The target is a C-type lectin domain-containing protein from the PVC group of bacteria.

Target sequence: MGRMLTRMIHTPPPLLVIAALLNISCAAGPATRPTTAQMARPADAVLFNGHYYKVFADEAVSWHEAKRRCEAMGGYLACIESAEEQKFIAKLIKGRYLFLGATDEKKEGEWRWVNGAAFKFTAWYEDQPNNYGGEEHYLATYDGGLWVDVAVEGEDFWMPTGFLCEWDK

Starting minibinder sequence: DQEEKNNKGLLLKGQIMFKTALQLGKTAEEIEDLYQKFLKRAEADPSVDSEKVKEKGKELYKKYIAKL

All structures and binding effects here are computed, not measured, and may be mistaken.

Round 1 combines T20N in the binder's first helix with R41K in its second, and predicted affinity is lower. Asn20, like the threonine it replaces, only grazes the target's Tyr97 and Thr161. Arg41 lies against the target's Tyr132 and Trp158, whereas lysine keeps only Trp158. Binder Leu12 and Lys13 pick up contacts elsewhere, but these do not rescue the pair, and the cost cannot be assigned to either mutation. The starting design remains the reference, the best design so far, on which each round builds.

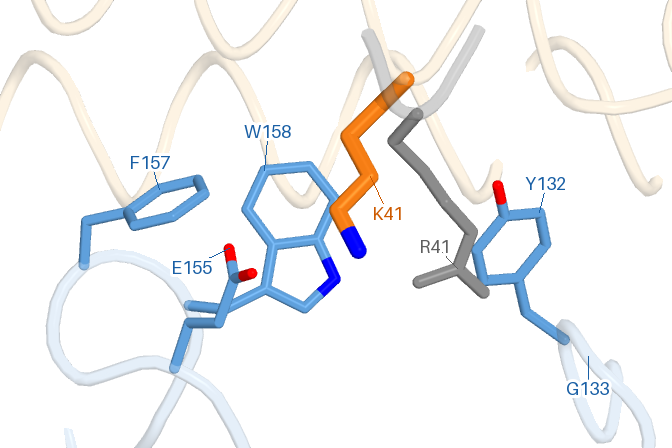
R41K near target Tyr132, Phe157 and Trp158, with the old side chain in gray, the new one in orange and target residues in blue. Each close-up shows one of several predicted models, with close polar atoms joined by dashes; the description keeps to bonds found in a majority of the models.

Round 2 makes L12Y in the first helix, and predicted binding is much weaker. Leucine rests on the target's Tyr125 and Gln128; tyrosine keeps Tyr125 but trades Gln128 for Val148. A rigid ring may suit this spot less well than a compact aliphatic side chain. Leu12 stays.

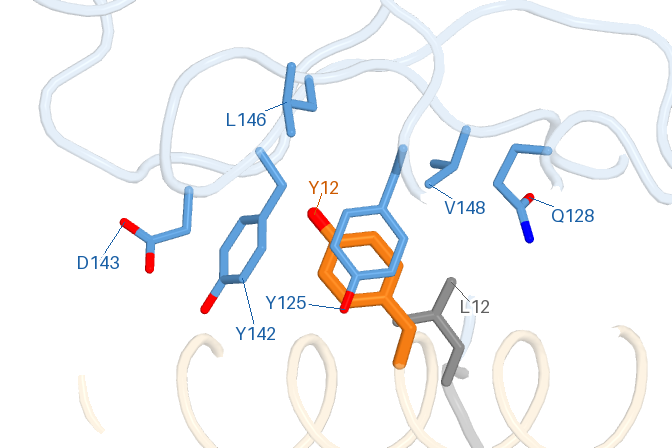
L12Y with target Tyr125, Gln128, Tyr142 and Val148.

F38E, in the second helix, is round 3 and is expected to reduce affinity. Both side chains only brush the target's Trp158, and binder Lys13 even gains a hydrogen bond to the backbone of target Asp149. The contacts do not explain the loss, though a charge in place of phenylalanine could disturb the binder's own packing. The mutation is dropped.

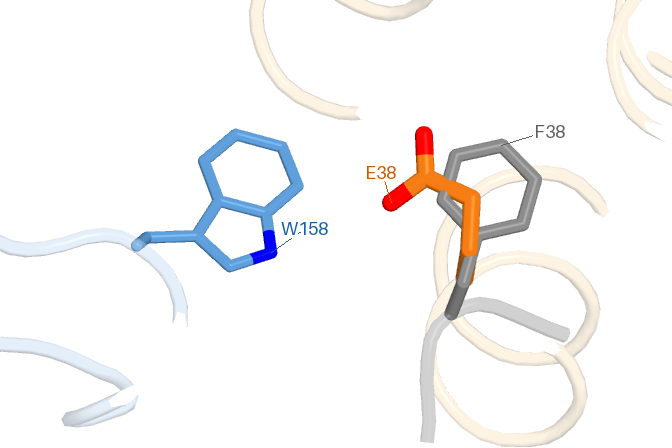
F38E beside target Trp158.

Round 4 tests L12W, which is expected to be a weaker binder than the reference. Tryptophan reaches the target's Tyr125, Tyr142 and Val148 but, like tyrosine, gives up Gln128. Both aromatics may be paying for that lost contact. Size alone cannot be the reason, since the larger ring costs less. Leucine is retained.

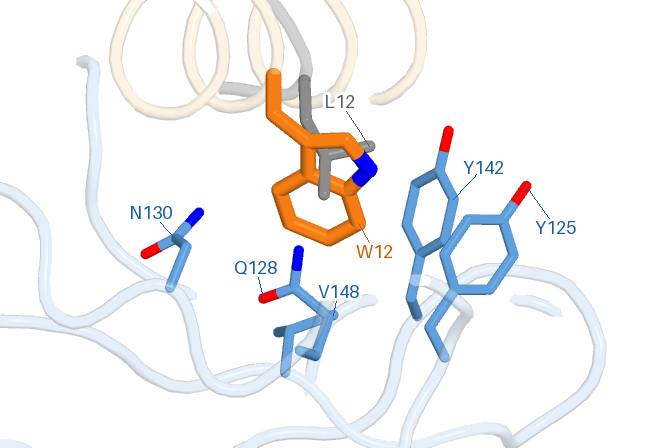
L12W among target Tyr125, Gln128, Tyr142 and Val148.

With L24A in round 5, predicted affinity is lower. Leu24, in the first helix, lightly touches the target's Thr161, and alanine makes no lasting contact. Even this marginal hydrophobic cover may be useful, or the leucine may support the binder's fold. The reference is unchanged.

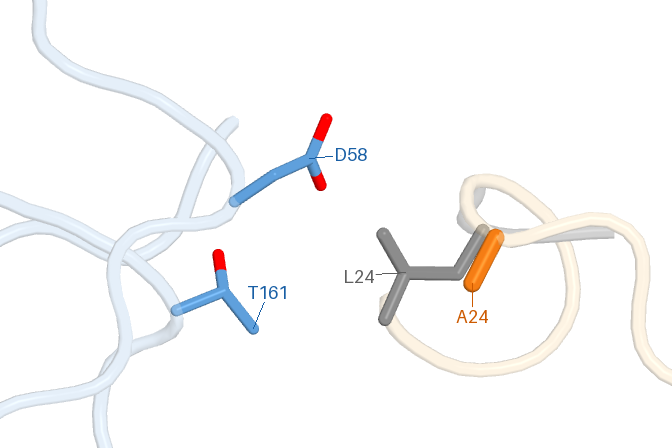
L24A near target Asp58 and Thr161.

Round 6 pairs K13F and K37W, one in each helix, and predicted binding is far weaker. In the reference, Lys13 packs against the target's Tyr132 and Trp158, and Lys37 against Phe157. A lysine's flexible hydrocarbon stem can lie along a ring while its charge stays solvated, which bulky aromatics may be unable to imitate here. The mutant has no reliable modelled pose, however, so neither mutation can be singled out. Both lysines stay.

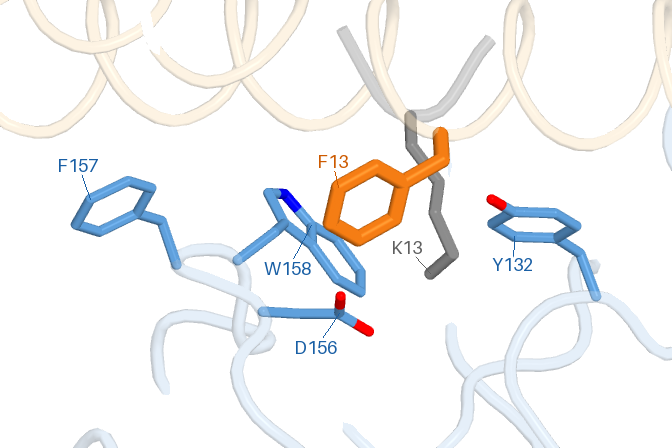
K13F with target Tyr132, Phe157 and Trp158.

In round 7, R41N is expected to enhance affinity. The short, neutral asparagine keeps the contact with target Trp158 and lets go of Tyr132. Lysine shows the same pattern in round 1, so the contacts do not account for the gain. One possibility is that a long, positive side chain is unhelpful here when it has no acidic partner. This design becomes the reference.

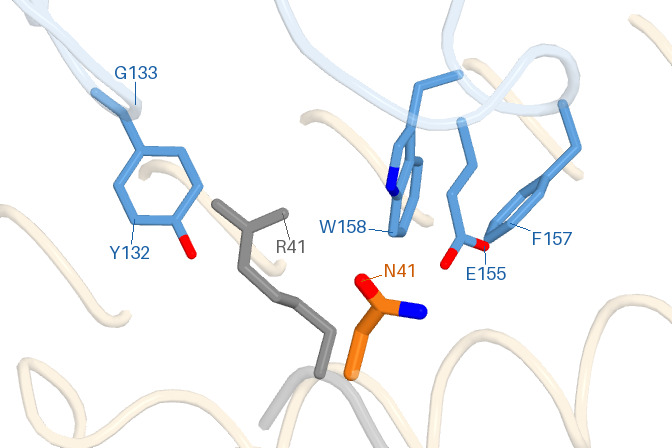
R41N near target Tyr132, Phe157 and Trp158.

Round 8 introduces T20R, and predicted affinity is much lower. Threonine sits just within reach of the target's Tyr97 and Thr161, while the arginine variant cannot be placed on the target with confidence. The long, charged side chain appears poorly accommodated in this particular sequence, but there is no structure firm enough to show why. It is not adopted.

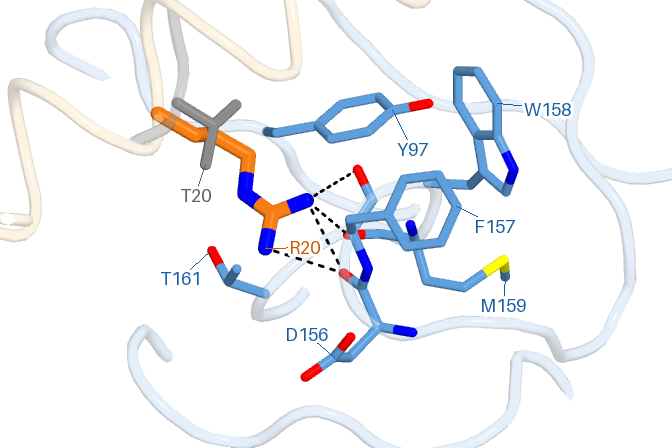
T20R near target Tyr97, Met159 and Thr161.

Q15E and D45F together, in round 9, are expected to reduce affinity greatly. Gln15 in the first helix hydrogen bonds to the target's Tyr142, whereas glutamate makes no steady contact. Asp45, in a binder loop, both touches and hydrogen bonds to target Tyr132; phenylalanine can only pack there. The binder also shifts, so that its Ile16 leaves target Val148 and its Gln23 loses a hydrogen bond to the Gly95 backbone, while new contacts form with the target's Asp127 and Asp149. The original polar contacts may help hold the binder in register. Both mutations are discarded.

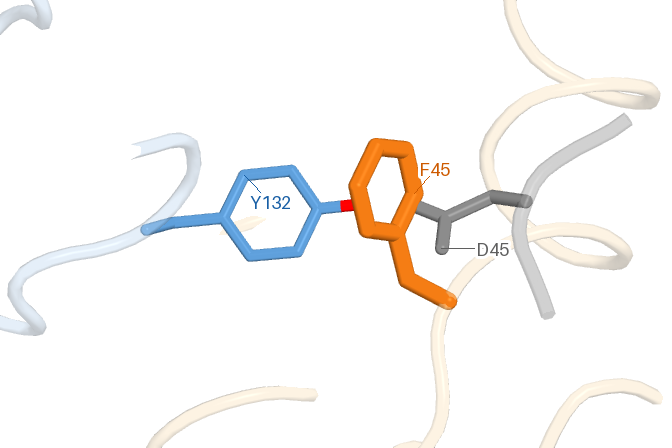
D45F beside target Tyr132.

Round 10 makes L10N in the first helix, and predicted affinity is about the same. Asparagine keeps leucine's packing against the target's Tyr132 and Trp158 and adds a hydrogen bond to Tyr132. That bond may simply offset the cost of partly burying an amide. The reference keeps Leu10.

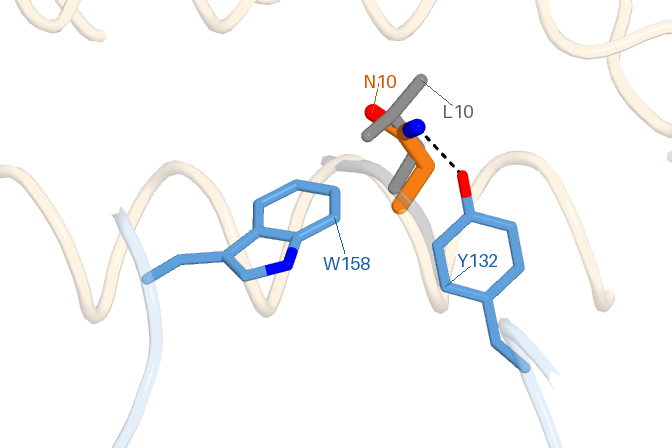
L10N with target Tyr132 and Trp158.

The round 11 variant, carrying L10Q and M17I in the first helix, is expected to be a much weaker binder. Gln10 holds on to target Tyr132 but loses Trp158. Met17 spans the target's Phe157 and Trp158, while the shorter, branched isoleucine reaches only Trp158. Binder Gln23 also loses its bond to target Gly95. Thinner coverage of the aromatic patch is a plausible cause, though the mutations are not tested separately. Neither is kept.

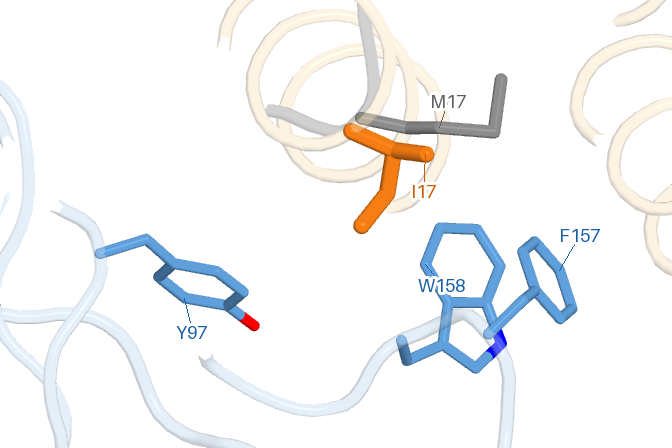
M17I near target Tyr97, Phe157 and Trp158.

For L24N with L34I in round 12, predicted binding is far weaker. Leu24 skims the target's Thr161, and Leu34 in the second helix rests on Phe157. No dependable pose emerges for the mutant. The result agrees with the loss seen for L24A, but branching close to the backbone at position 34 could also matter. Both leucines remain.

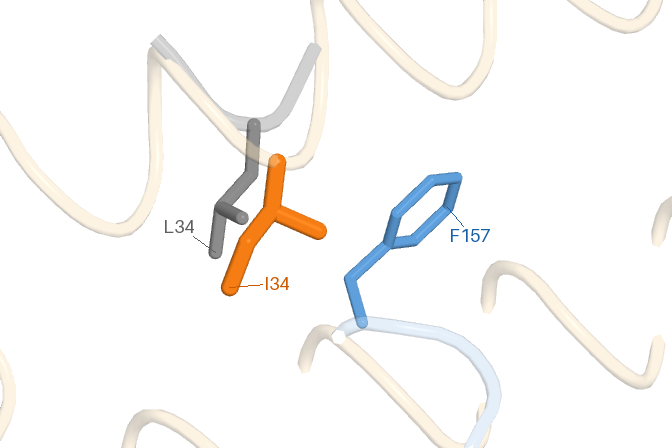
L34I beside target Phe157.

Round 13 combines L10A and L12E, and predicted affinity is much lower. The mutations remove leucines that cover the target's Tyr132 and Trp158 on one side and Tyr125 and Gln128 on the other. The mutant's placement is too uncertain to read contacts from. Losing hydrophobic surface, or bringing a negative charge near target Glu126, could be responsible. The reference stands.

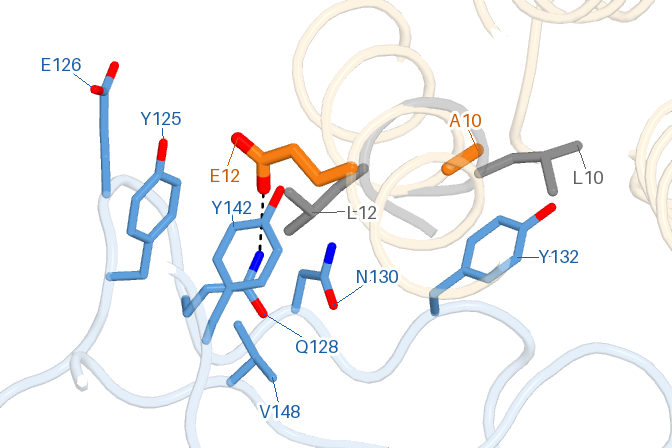
L12E and L10A with target Tyr125, Glu126, Gln128 and Tyr132.

In round 14, G14M with Q15H is expected to reduce affinity sharply. Gly14 lies just next to the target's Trp158, yet methionine finds no stable contact. His15 preserves the hydrogen bond to target Tyr142 and adds packing against it. Elsewhere, binder Lys13 gains a salt bridge to target Glu136, but Ile16 loses target Val148 and Met17 loses Trp158. The added bulk may keep the first helix from seating closely. Both mutations are set aside.

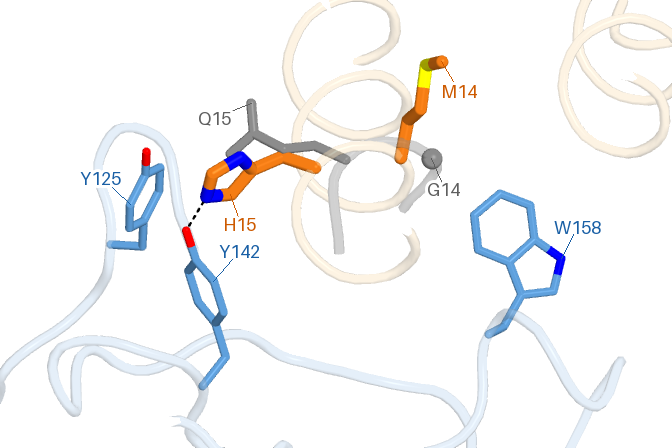
Q15H and G14M with target Tyr125, Tyr142 and Trp158.

Round 15 makes K19Y and T20R, and predicted binding is stronger. Lys19 packs on the target's Tyr142 and forms a salt bridge with Asp143. Tyrosine gives up the charge pair but lies against Gly95, Tyr142 and Asp143, hydrogen bonding to Asp143 and the Gly95 backbone. Arg20, replacing a barely engaged threonine, packs on target Thr161 and hydrogen bonds to the Met159 backbone.

This variant differs from round 8 only by Tyr19, so the effect of Arg20 evidently depends on its neighbor. Tyrosine may anchor the helix so that arginine can reach the backbone, or it may relieve repulsion between adjacent positive charges. K19Y is not tested alone. The pair is carried into the new reference.

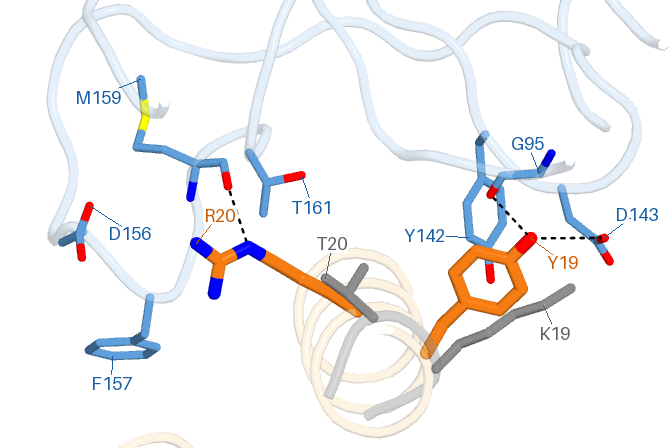
K19Y and T20R with target Gly95, Tyr142, Asp143, Met159 and Thr161.

With G9A and N41R in round 16, predicted affinity is higher. Gly9 in the first helix hardly meets the target's Asn130 and Tyr132, whereas alanine's methyl group packs against both; alanine also generally stabilizes helices. The restored Arg41 keeps the Trp158 contact and now forms a salt bridge with target Glu153, which it lacks in the starting design. Binder Lys13 also pairs with Glu153, and Arg20 adds a hydrogen bond to the target's Asp156 backbone. Having an acidic partner could explain why arginine is acceptable here despite round 7, although the gain cannot be divided between the mutations. Both enter the reference.

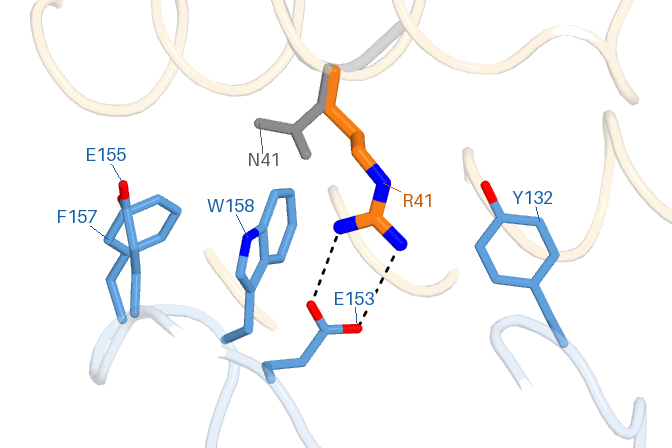
N41R with target Tyr132, Glu153 and Trp158.

Round 17 tests Q23N with F38I, and the variant is expected to be a far weaker binder. Gln23 hydrogen bonds to the target's Gly95 backbone, and asparagine, one methylene shorter, seems unable to reach it. Ile38, like phenylalanine, only brushes target Trp158. Binder Arg20 also loses its contacts with target Asp156 and Phe157, and Lys13 no longer packs on Glu153. Since F38E is unfavorable too, either mutation could contribute. Neither is adopted.

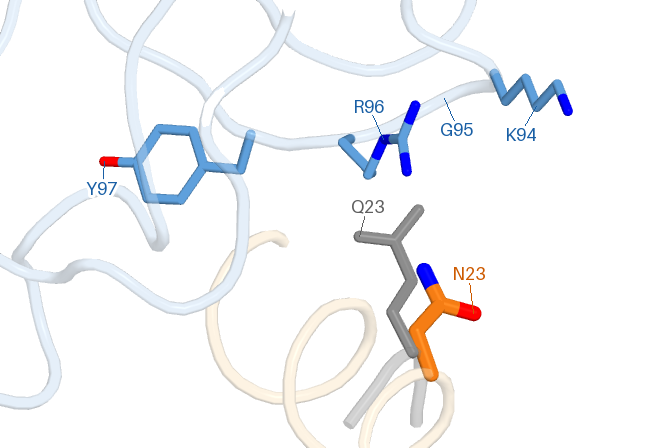
Q23N near target Lys94, Gly95, Arg96 and Tyr97.

The best design overall comes from round 16. It differs from the start by G9A, K19Y and T20R, with position 41 back at arginine. Its predicted binding is much stronger than the start's, and its interface is modelled with confidence.

Final sequence: DQEEKNNKALLLKGQIMFYRALQLGKTAEEIEDLYQKFLKRAEADPSVDSEKVKEKGKELYKKYIAKL

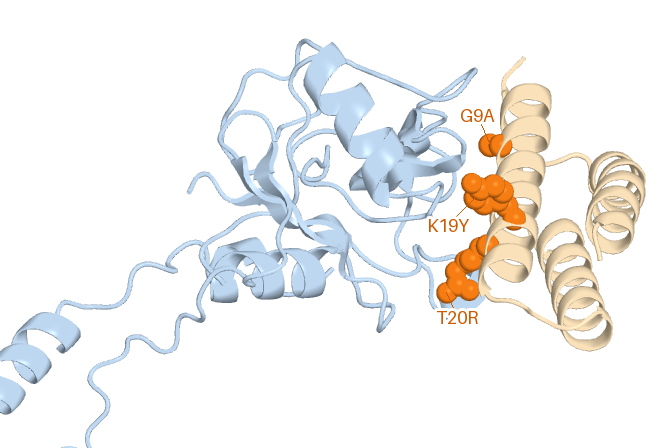
The final complex, with the target in pale blue, the binder in pale orange and side chains that differ from the start as orange spheres.

The predictions favor a binder that covers this target's aromatic surface with mostly aliphatic side chains. Binder Leu12 suits target Tyr125 and Gln128, and Ile16 lies on Tyr97, Tyr142 and Val148. The target's Tyr132, Phe157 and Trp158 are covered by a small Ala9, by Leu10, Met17 and Leu34, and by the stems of Lys13, Lys37 and Arg41. Position 10 also accepts asparagine.

Around that core, the predictions favor polar groups with enough reach: binder Gln15 to target Tyr142, Tyr19 and Gln23 to the Gly95 backbone, Asp45 to Tyr132, and Lys13 and Arg41 to Glu153. Arg20, bonding to the target's Asp156 and Met159 backbone, is favored in the company of Tyr19.

They disfavor aromatics at binder position 12, Arg20 next to Lys19, and replacing Leu24 with alanine or Phe38 with glutamate, even though those residues contact the target only lightly. On the less direct evidence of paired mutations, they also argue against added bulk at 13, 14 and 37, branching near the backbone at 17 and 34, and a shorter side chain at 23.